The site on this head-tail adaptor mixes arginines, a lysine and a glutamate with a tryptophan, leucines and alanines. An antibody has to cover the nonpolar surface while finding partners for the charges and backbone groups it shields from water.

Target: MTAPRLNRKLVLERKTELPDGAGGRSEGWQEVGTLWGEMTPRAGREVQGEGGALTRSGVRIIVRAAPAGSLARPRVQDRFASGTRRFEILAVQEEGPAARYLICTAEERASA

Starting Fv: VH: EVQLVQSGAEVKKPGSSVKVSCKASGGTFKNYAFSWVRQAPGQGLEWMGGINLLLDTTNYAQKFQGRVTITADESTSTAYMELSSLRSEDTAVYYCARVRDSEDLGGADSWGQGTLVTVSS VL: NFMLTQPHSVSESPGKTVTISCTRSSGGDEELNVYWYQQRPGSAPTTVIYRDDKRASGVPDRFSGSIDSSSNSASLTISGLKTEDEADYYCQSDDVSEETVVFGGGTKLTVL

In silico complex, binder last:
């Protein structure tokens, strides 16, 4: 259990729904906060069927665990942003009984 | 826009303690980090430590470890920095600052007006 | 842990452009994430640049920030210099691995 190297600055984004004033909804991404993370590319295979070349590789992203219930805690379907790159969170796991870190399984997506 | 208002200037004797307050108004307090930075006469900015109310963490610069205590009272939107065992070298202007990004230790988006602490016999 | 090195002073004439450098010592693998502060004599610092290149609210667009990752440095550029720009300027970044905040030593800008 080696301490992660939290060397990448990431923006945590979350989908929001806003009323459009006509009973409908619009969808957008809201910046929830920023955090430092370790990004490790996964060796993987390209998967056909997600818009062709849009999904290239998975990444493992480790961040500090904000307290449980915090709005700043990453959740499945949130995304990390690094510059123009976006990484959709597919799974979130706590690291060990101390729960000091979250391990996020993510995949890079094209910007919406 | 957040506004940070600090307590007034203090004159202290060596060996005593000082507690500086920093009241935030006009913005959210609860989910932010607050940093304490000092500046001795004619010197640059020196980070002392900070408190992150989102992560519920406190960090201190090694130089001040054991002498500084940083706390906050959410009900009054006030952060505090207490420095003990004062020496003449602790004469400085003490600033609080609100940290812009929730996981950062520094990176201020607002600064208090400063509190002059003079340590003299 | 690292240091941020700035020139002690720079000077330039009104209407001209000045660039203040901020070089991070020893190349960690952490992304640069640099803030710039302006401090006029007798006053508290104010933030002029956040997240490397973003201007704080109310800061004139003649102030700009940039990052050069290959030289491990940041720059503050002030064009169209005015006498009111005469101040001390500090860069700042976090040392994420040491969990500390690092300030540069400051640069005195004189507008002659």
């Amino acid at each position: 259990m080696t301490a992660p190297r939290l060397n990448r600055k990431l923006v945590l984004e979350r989908k929001t729904e806003l009323p459009d004033g006509a009973g409908g909804r619009s969808e957008g991404w809201q910046e929830v906060g920023t955090l430092w993370g370790e990004m490790t590319p996964r060796a993987g295979r390209e998967v056909q069927g997600e818009g062709g070349a849009l999904t290239r590789s998975g990444v493992r992203i480790i961040v500090r665990a904000a307290p449980a219930g915090s709005l700043a805690r990453p959740r499945v379907q949130d995304r990390f942003a690094s510059g123009t790159r976006r990484f959709e969170i597919l799974a979130v796991q706590e690291e060990g009984p101390a729960a000091r870190y979250l391990i996020c399984t993510a995949e890079e997506r094209a910007s919406a | 826009e957040v506004q940070l208002v600090q307590s007034g200037a203090e004159v202290k004797k060596p060996g005593s303690s000082v507690k500086v307050s920093c009241k935030a108004s006009g913005g959210t307090f609860k989910n932010y980090a607050f940093s304490w930075v000092r500046q001795a006469p004619g010197q640059g900015l020196e980070w002392m430590g900070g408190i992150n109310l989102l992560l519920d963490t406190t960090n201190y610069a090694q130089k001040f470890q054991g002498r500084v205590t940083i706390t906050a009272d959410e009900s009054t939107s006030t952060a505090y920095m207490e420095l003990s065992s004062l020496r003449s070298e602790d004469t400085a202007v003490y600033y609080c600052a609100r940290v812009r990004d929730s996981e950062d230790l520094g990176g201020a988006d607002s600064w208090g007006q400063g509190t002059l602490v003079t340590v003299s016999s | 842990n690292f240091m941020l090195t700035q020139p002690h002073s720079v000077s330039e004439s009104p209407g001209k452009t000045v660039t203040i450098s901020c070089t991070r010592s020893s190349g960690g693998d952490e992304e640069l994430n640099v803030y710039w502060y302006q401090q006029r004599p007798g006053s508290a610092p104010t933030t002029v640049i956040y997240r490397d290149d973003k201007r704080a609210s109310g800061v004139p667009d003649r102030f700009s920030g940039s990052i050069d990752s290959s030289s491990n440095s940041a720059s503050l550029t002030i064009s169209g210099l005015k006498t009111e720009d005469e101040a001390d300027y500090y860069c700042q970044s976090d040392d994420v691995s040491e969990e500390t905040v690092v300030f540069g030593g400051g640069t005195k800008l004189t507008v002659l």

Structures and outcomes here are computed, so the verdicts reflect predicted interfaces and not measured affinities. HC and LC mark the antibody's heavy and light chains, each numbered sequentially. The template is the best design so far.

## Step 1: LC E31Y

With LC E31Y, computed binding goes down. This CDR-L1 glutamate packs against target R8 and hydrogen bonds to the backbones of N7 and K9. The variant cannot be placed reliably, but a bulky, uncharged ring plausibly suits this basic stretch less well.

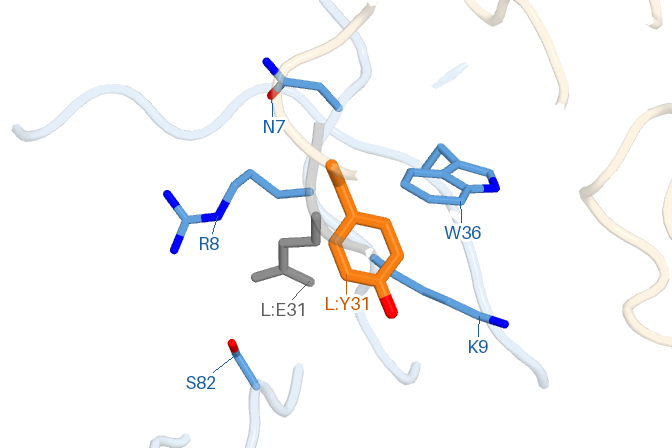
LC E31Y near target N7, R8 and K9, with the old side chain gray, the new one orange and target residues blue. Dashes in these pictures mark polar contacts in a single prediction; the description keeps to bonds found in a majority of the models.

## Step 2: LC V96G

LC V96G gives a poorer predicted binder. The CDR-L3 valine rests against target L6 and W36. The mutant's contacts are uncertain, though glycine presumably leaves that hydrophobic patch uncovered and loosens the loop.

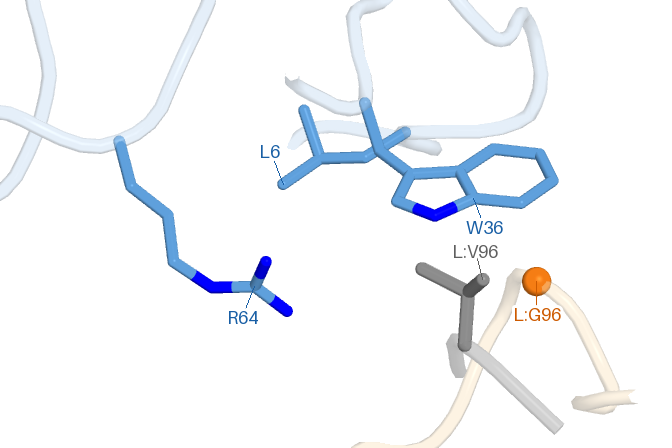
LC V96G, overlaid on the template's pose, with target L6, W36 and R64.

## Step 3: HC L54R

HC L54R is predicted to be neutral, so the template stays. In CDR-H2, arginine touches target A72 as leucine does, perhaps through its aliphatic stem, while neighboring HC L55 loses contact with target A66.

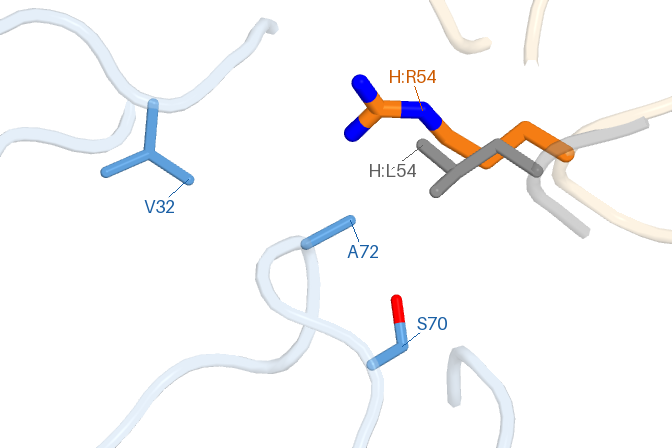
HC L54R with target V32, S70 and A72.

## Step 4: HC S102L and LC D29T

Together, HC S102L and LC D29T are predicted to weaken binding. The CDR-H3 serine only grazes target G33 and T34, whereas the CDR-L1 aspartate forms a salt bridge with target R5 and a hydrogen bond with N7. Losing the charge is a reasonable suspect, but there is no dependable model of the variant, and neither mutation is tested alone.

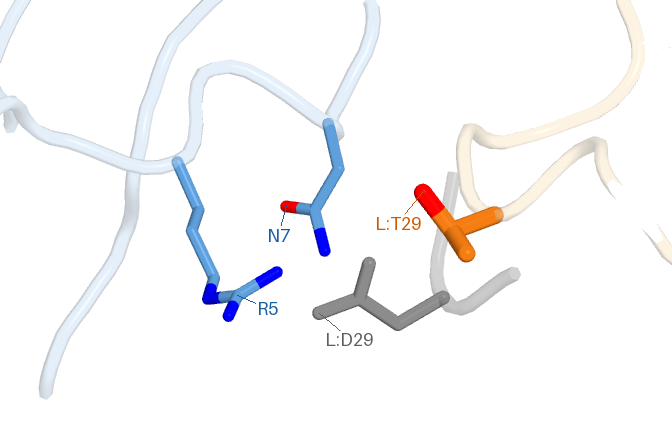
LC D29T with target R5 and N7.

## Step 5: LC R51H

LC R51H is predicted to be deleterious. The CDR-L2 arginine makes a salt bridge with target E31. Histidine is shorter and mostly uncharged, so it probably cannot maintain that pairing, although its placement is unresolved.

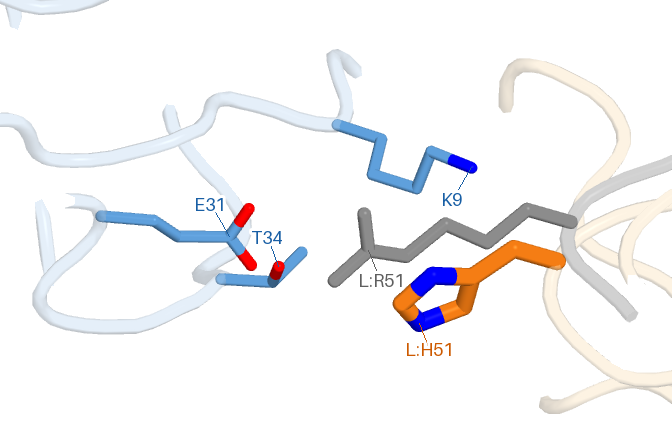
LC R51H with target K9, E31 and T34.

## Step 6: LC E30N

With LC E30N, computed binding goes up, and this becomes the template. Glutamate contacts target N7, while asparagine lies against both N7 and W36. A shorter, neutral amide may let CDR-L1 settle beside the indole without the cost of desolvating a charge.

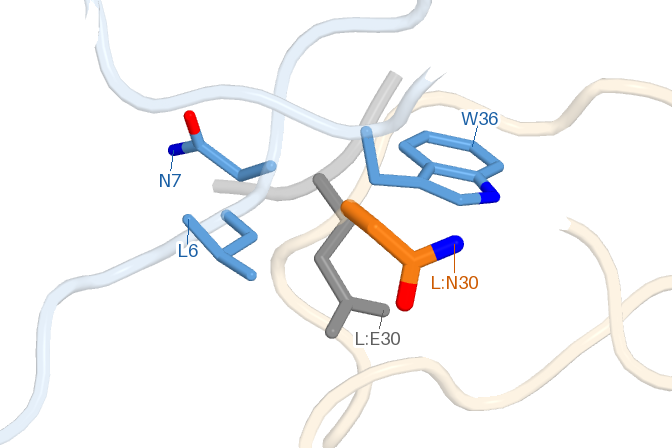
LC E30N with target L6, N7 and W36.

## Step 7: LC E31R and LC N33D

Combining LC E31R with LC N33D makes a far poorer predicted binder. In the current template, LC E31 also forms a salt bridge with target R8, and both it and LC N33 touch target W36. No reliable pose emerges for the mutant. Arginine could repel target R8, and aspartate would put a charge against the indole, but their effects cannot be separated.

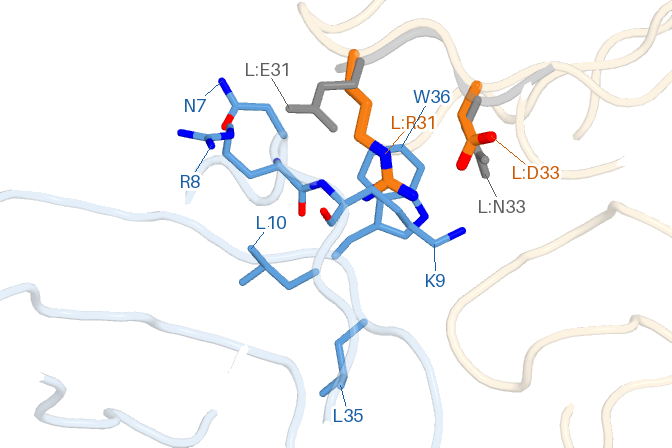
LC E31R and LC N33D, overlaid on the template's pose, with target N7, R8, K9 and W36.

## Step 8: LC N30G

LC N30G is predicted to weaken binding greatly. Glycine has no side chain to replace asparagine's packing against target N7 and W36. It may also make CDR-L1 too flexible, though the model is too uncertain to show this.

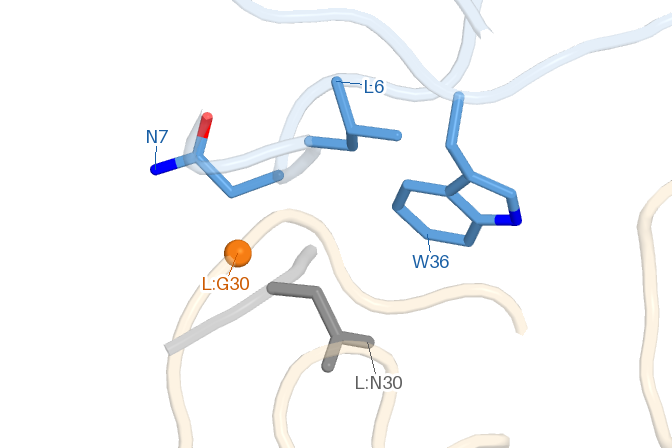
LC N30G with target L6, N7 and W36.

## Step 9: HC L54V and LC N33Y

With HC L54V and LC N33Y, computed binding drops sharply. In the template, HC L54 meets target A66 and A72, and LC N33 meets target W36. Valine might fall short of the alanines, or tyrosine might crowd the tryptophan. Without a trustworthy structure or the single mutants, the cause stays open.

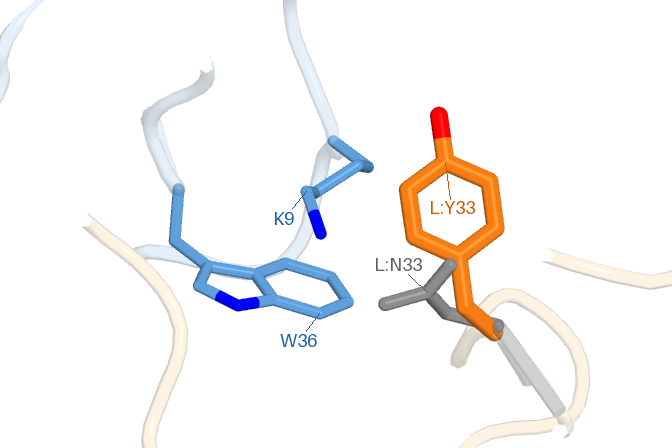
LC N33Y, overlaid on the template's pose, with target K9 and W36.

## Step 10: HC L55F

HC L55F yields a better predicted binder and is carried forward. Leucine reaches only target A66, whereas phenylalanine spans R64, A65 and A66. Next door, HC L54 shifts from target A72 to P67. The small alanines probably leave room for a broad ring to lie along this segment.

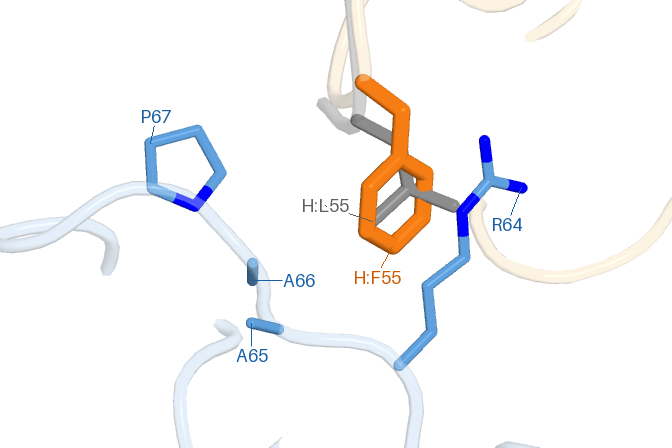
HC L55F with target R64, A65, A66 and P67.

## Step 11: LC N30L

LC N30L is predicted to be strongly deleterious. Asparagine's contacts with target N7 and W36 give way to an uncertain pose. Leucine is similar in size but nonpolar. Since glutamate and glycine also trail asparagine, this spot appears to prefer a compact, neutral, polar side chain.

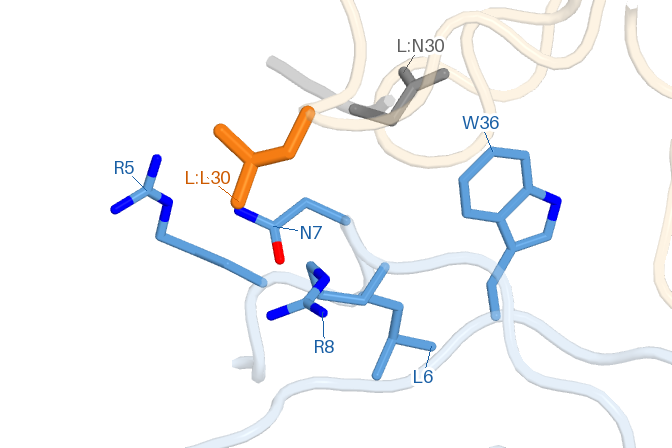
LC N30L, overlaid on the template's pose, with target L6, N7 and W36.

## Step 12: HC E103V and LC E31M

HC E103V plus LC E31M gives a much poorer predicted binder. HC E103, in CDR-H3, leans on target L35, while LC E31 engages the target's N7 to K9 stretch and W36. Methionine cannot keep the salt bridge to target R8, and branched valine may fit CDR-H3 badly. The new contacts are unknown, and either mutation could be responsible.

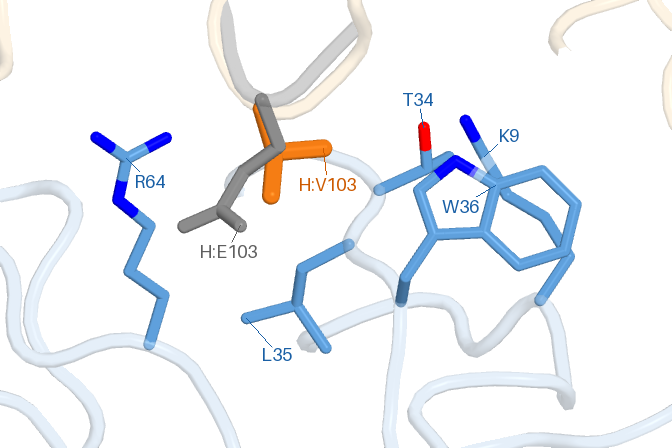
HC E103V, overlaid on the template's pose, with target T34, L35 and W36.

## Step 13: HC D101N and HC L105F

HC D101N with HC L105F is predicted to strengthen binding, and both CDR-H3 mutations join the template. The aspartate forms a salt bridge with target K9 and a hydrogen bond with T34. Asparagine gives up the bridge, keeps the hydrogen bond and adds another to the T34 backbone, plausibly because an amide can donate as well as accept. HC L105 has no consistent target contact, and phenylalanine only brushes target R64.

Target K9 also changes partners, losing its salt bridge to HC D104 but gaining packing from LC E31 and a hydrogen bond from the LC L32 backbone. HC E103 picks up contact with target T34. The gain belongs to the pair, since neither mutation is isolated.

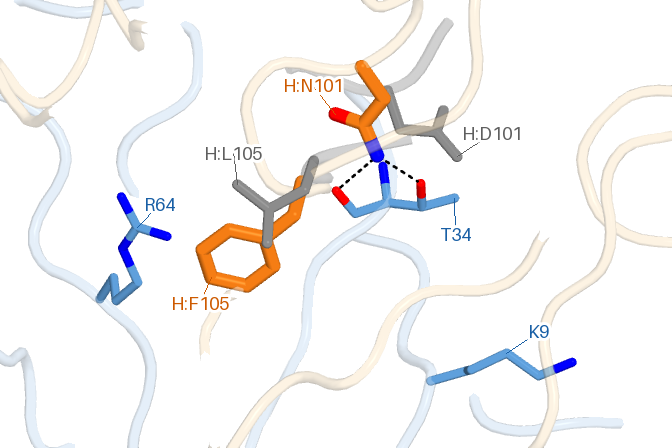
HC D101N and HC L105F with target K9, T34 and R64.

## Step 14: LC N33L

LC N33L leaves computed binding about the same and is not kept. Leucine retains asparagine's contact with target W36 and adds one with K9, so the extra packing brings no evident benefit.

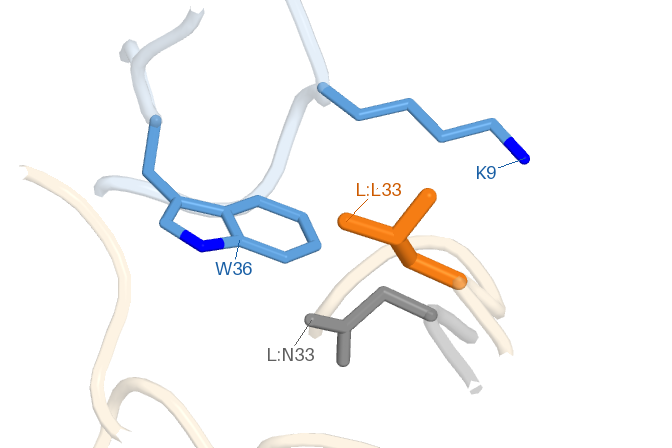
LC N33L with target K9 and W36.

## What the predictions favor

The best design carries LC E30N, HC L55F, HC D101N and HC L105F, and is a far better predicted binder than the start.

Final Fv: VH: EVQLVQSGAEVKKPGSSVKVSCKASGGTFKNYAFSWVRQAPGQGLEWMGGINLLFDTTNYAQKFQGRVTITADESTSTAYMELSSLRSEDTAVYYCARVRNSEDFGGADSWGQGTLVTVSS VL: NFMLTQPHSVSESPGKTVTISCTRSSGGDNELNVYWYQQRPGSAPTTVIYRDDKRASGVPDRFSGSIDSSSNSASLTISGLKTEDEADYYCQSDDVSEETVVFGGGTKLTVL

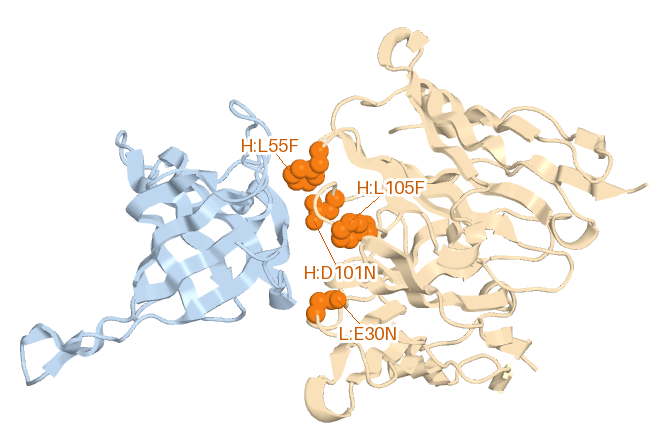
The final complex, with the target pale blue, the antibody pale orange and side chains that differ from the start as orange spheres.

The predictions favor a CDR-L1 matched to the target's R5 to K9 stretch: acids at LC 29 and LC 31 for target R5 and R8, with asparagine between them against N7 and W36. They also favor arginine at LC 51 opposite target E31, valine at LC 96 over target L6 and W36, and an aromatic ring at HC 55 along target R64 to A66. In CDR-H3, an amide at HC 101 facing target T34 does well in combination with phenylalanine at HC 105.

HC 54 tolerates arginine and LC 33 tolerates leucine, without predicted gain. The models argue against glycine at LC 30 or LC 96, leucine at LC 30, and giving up the charges at LC 31 or LC 51.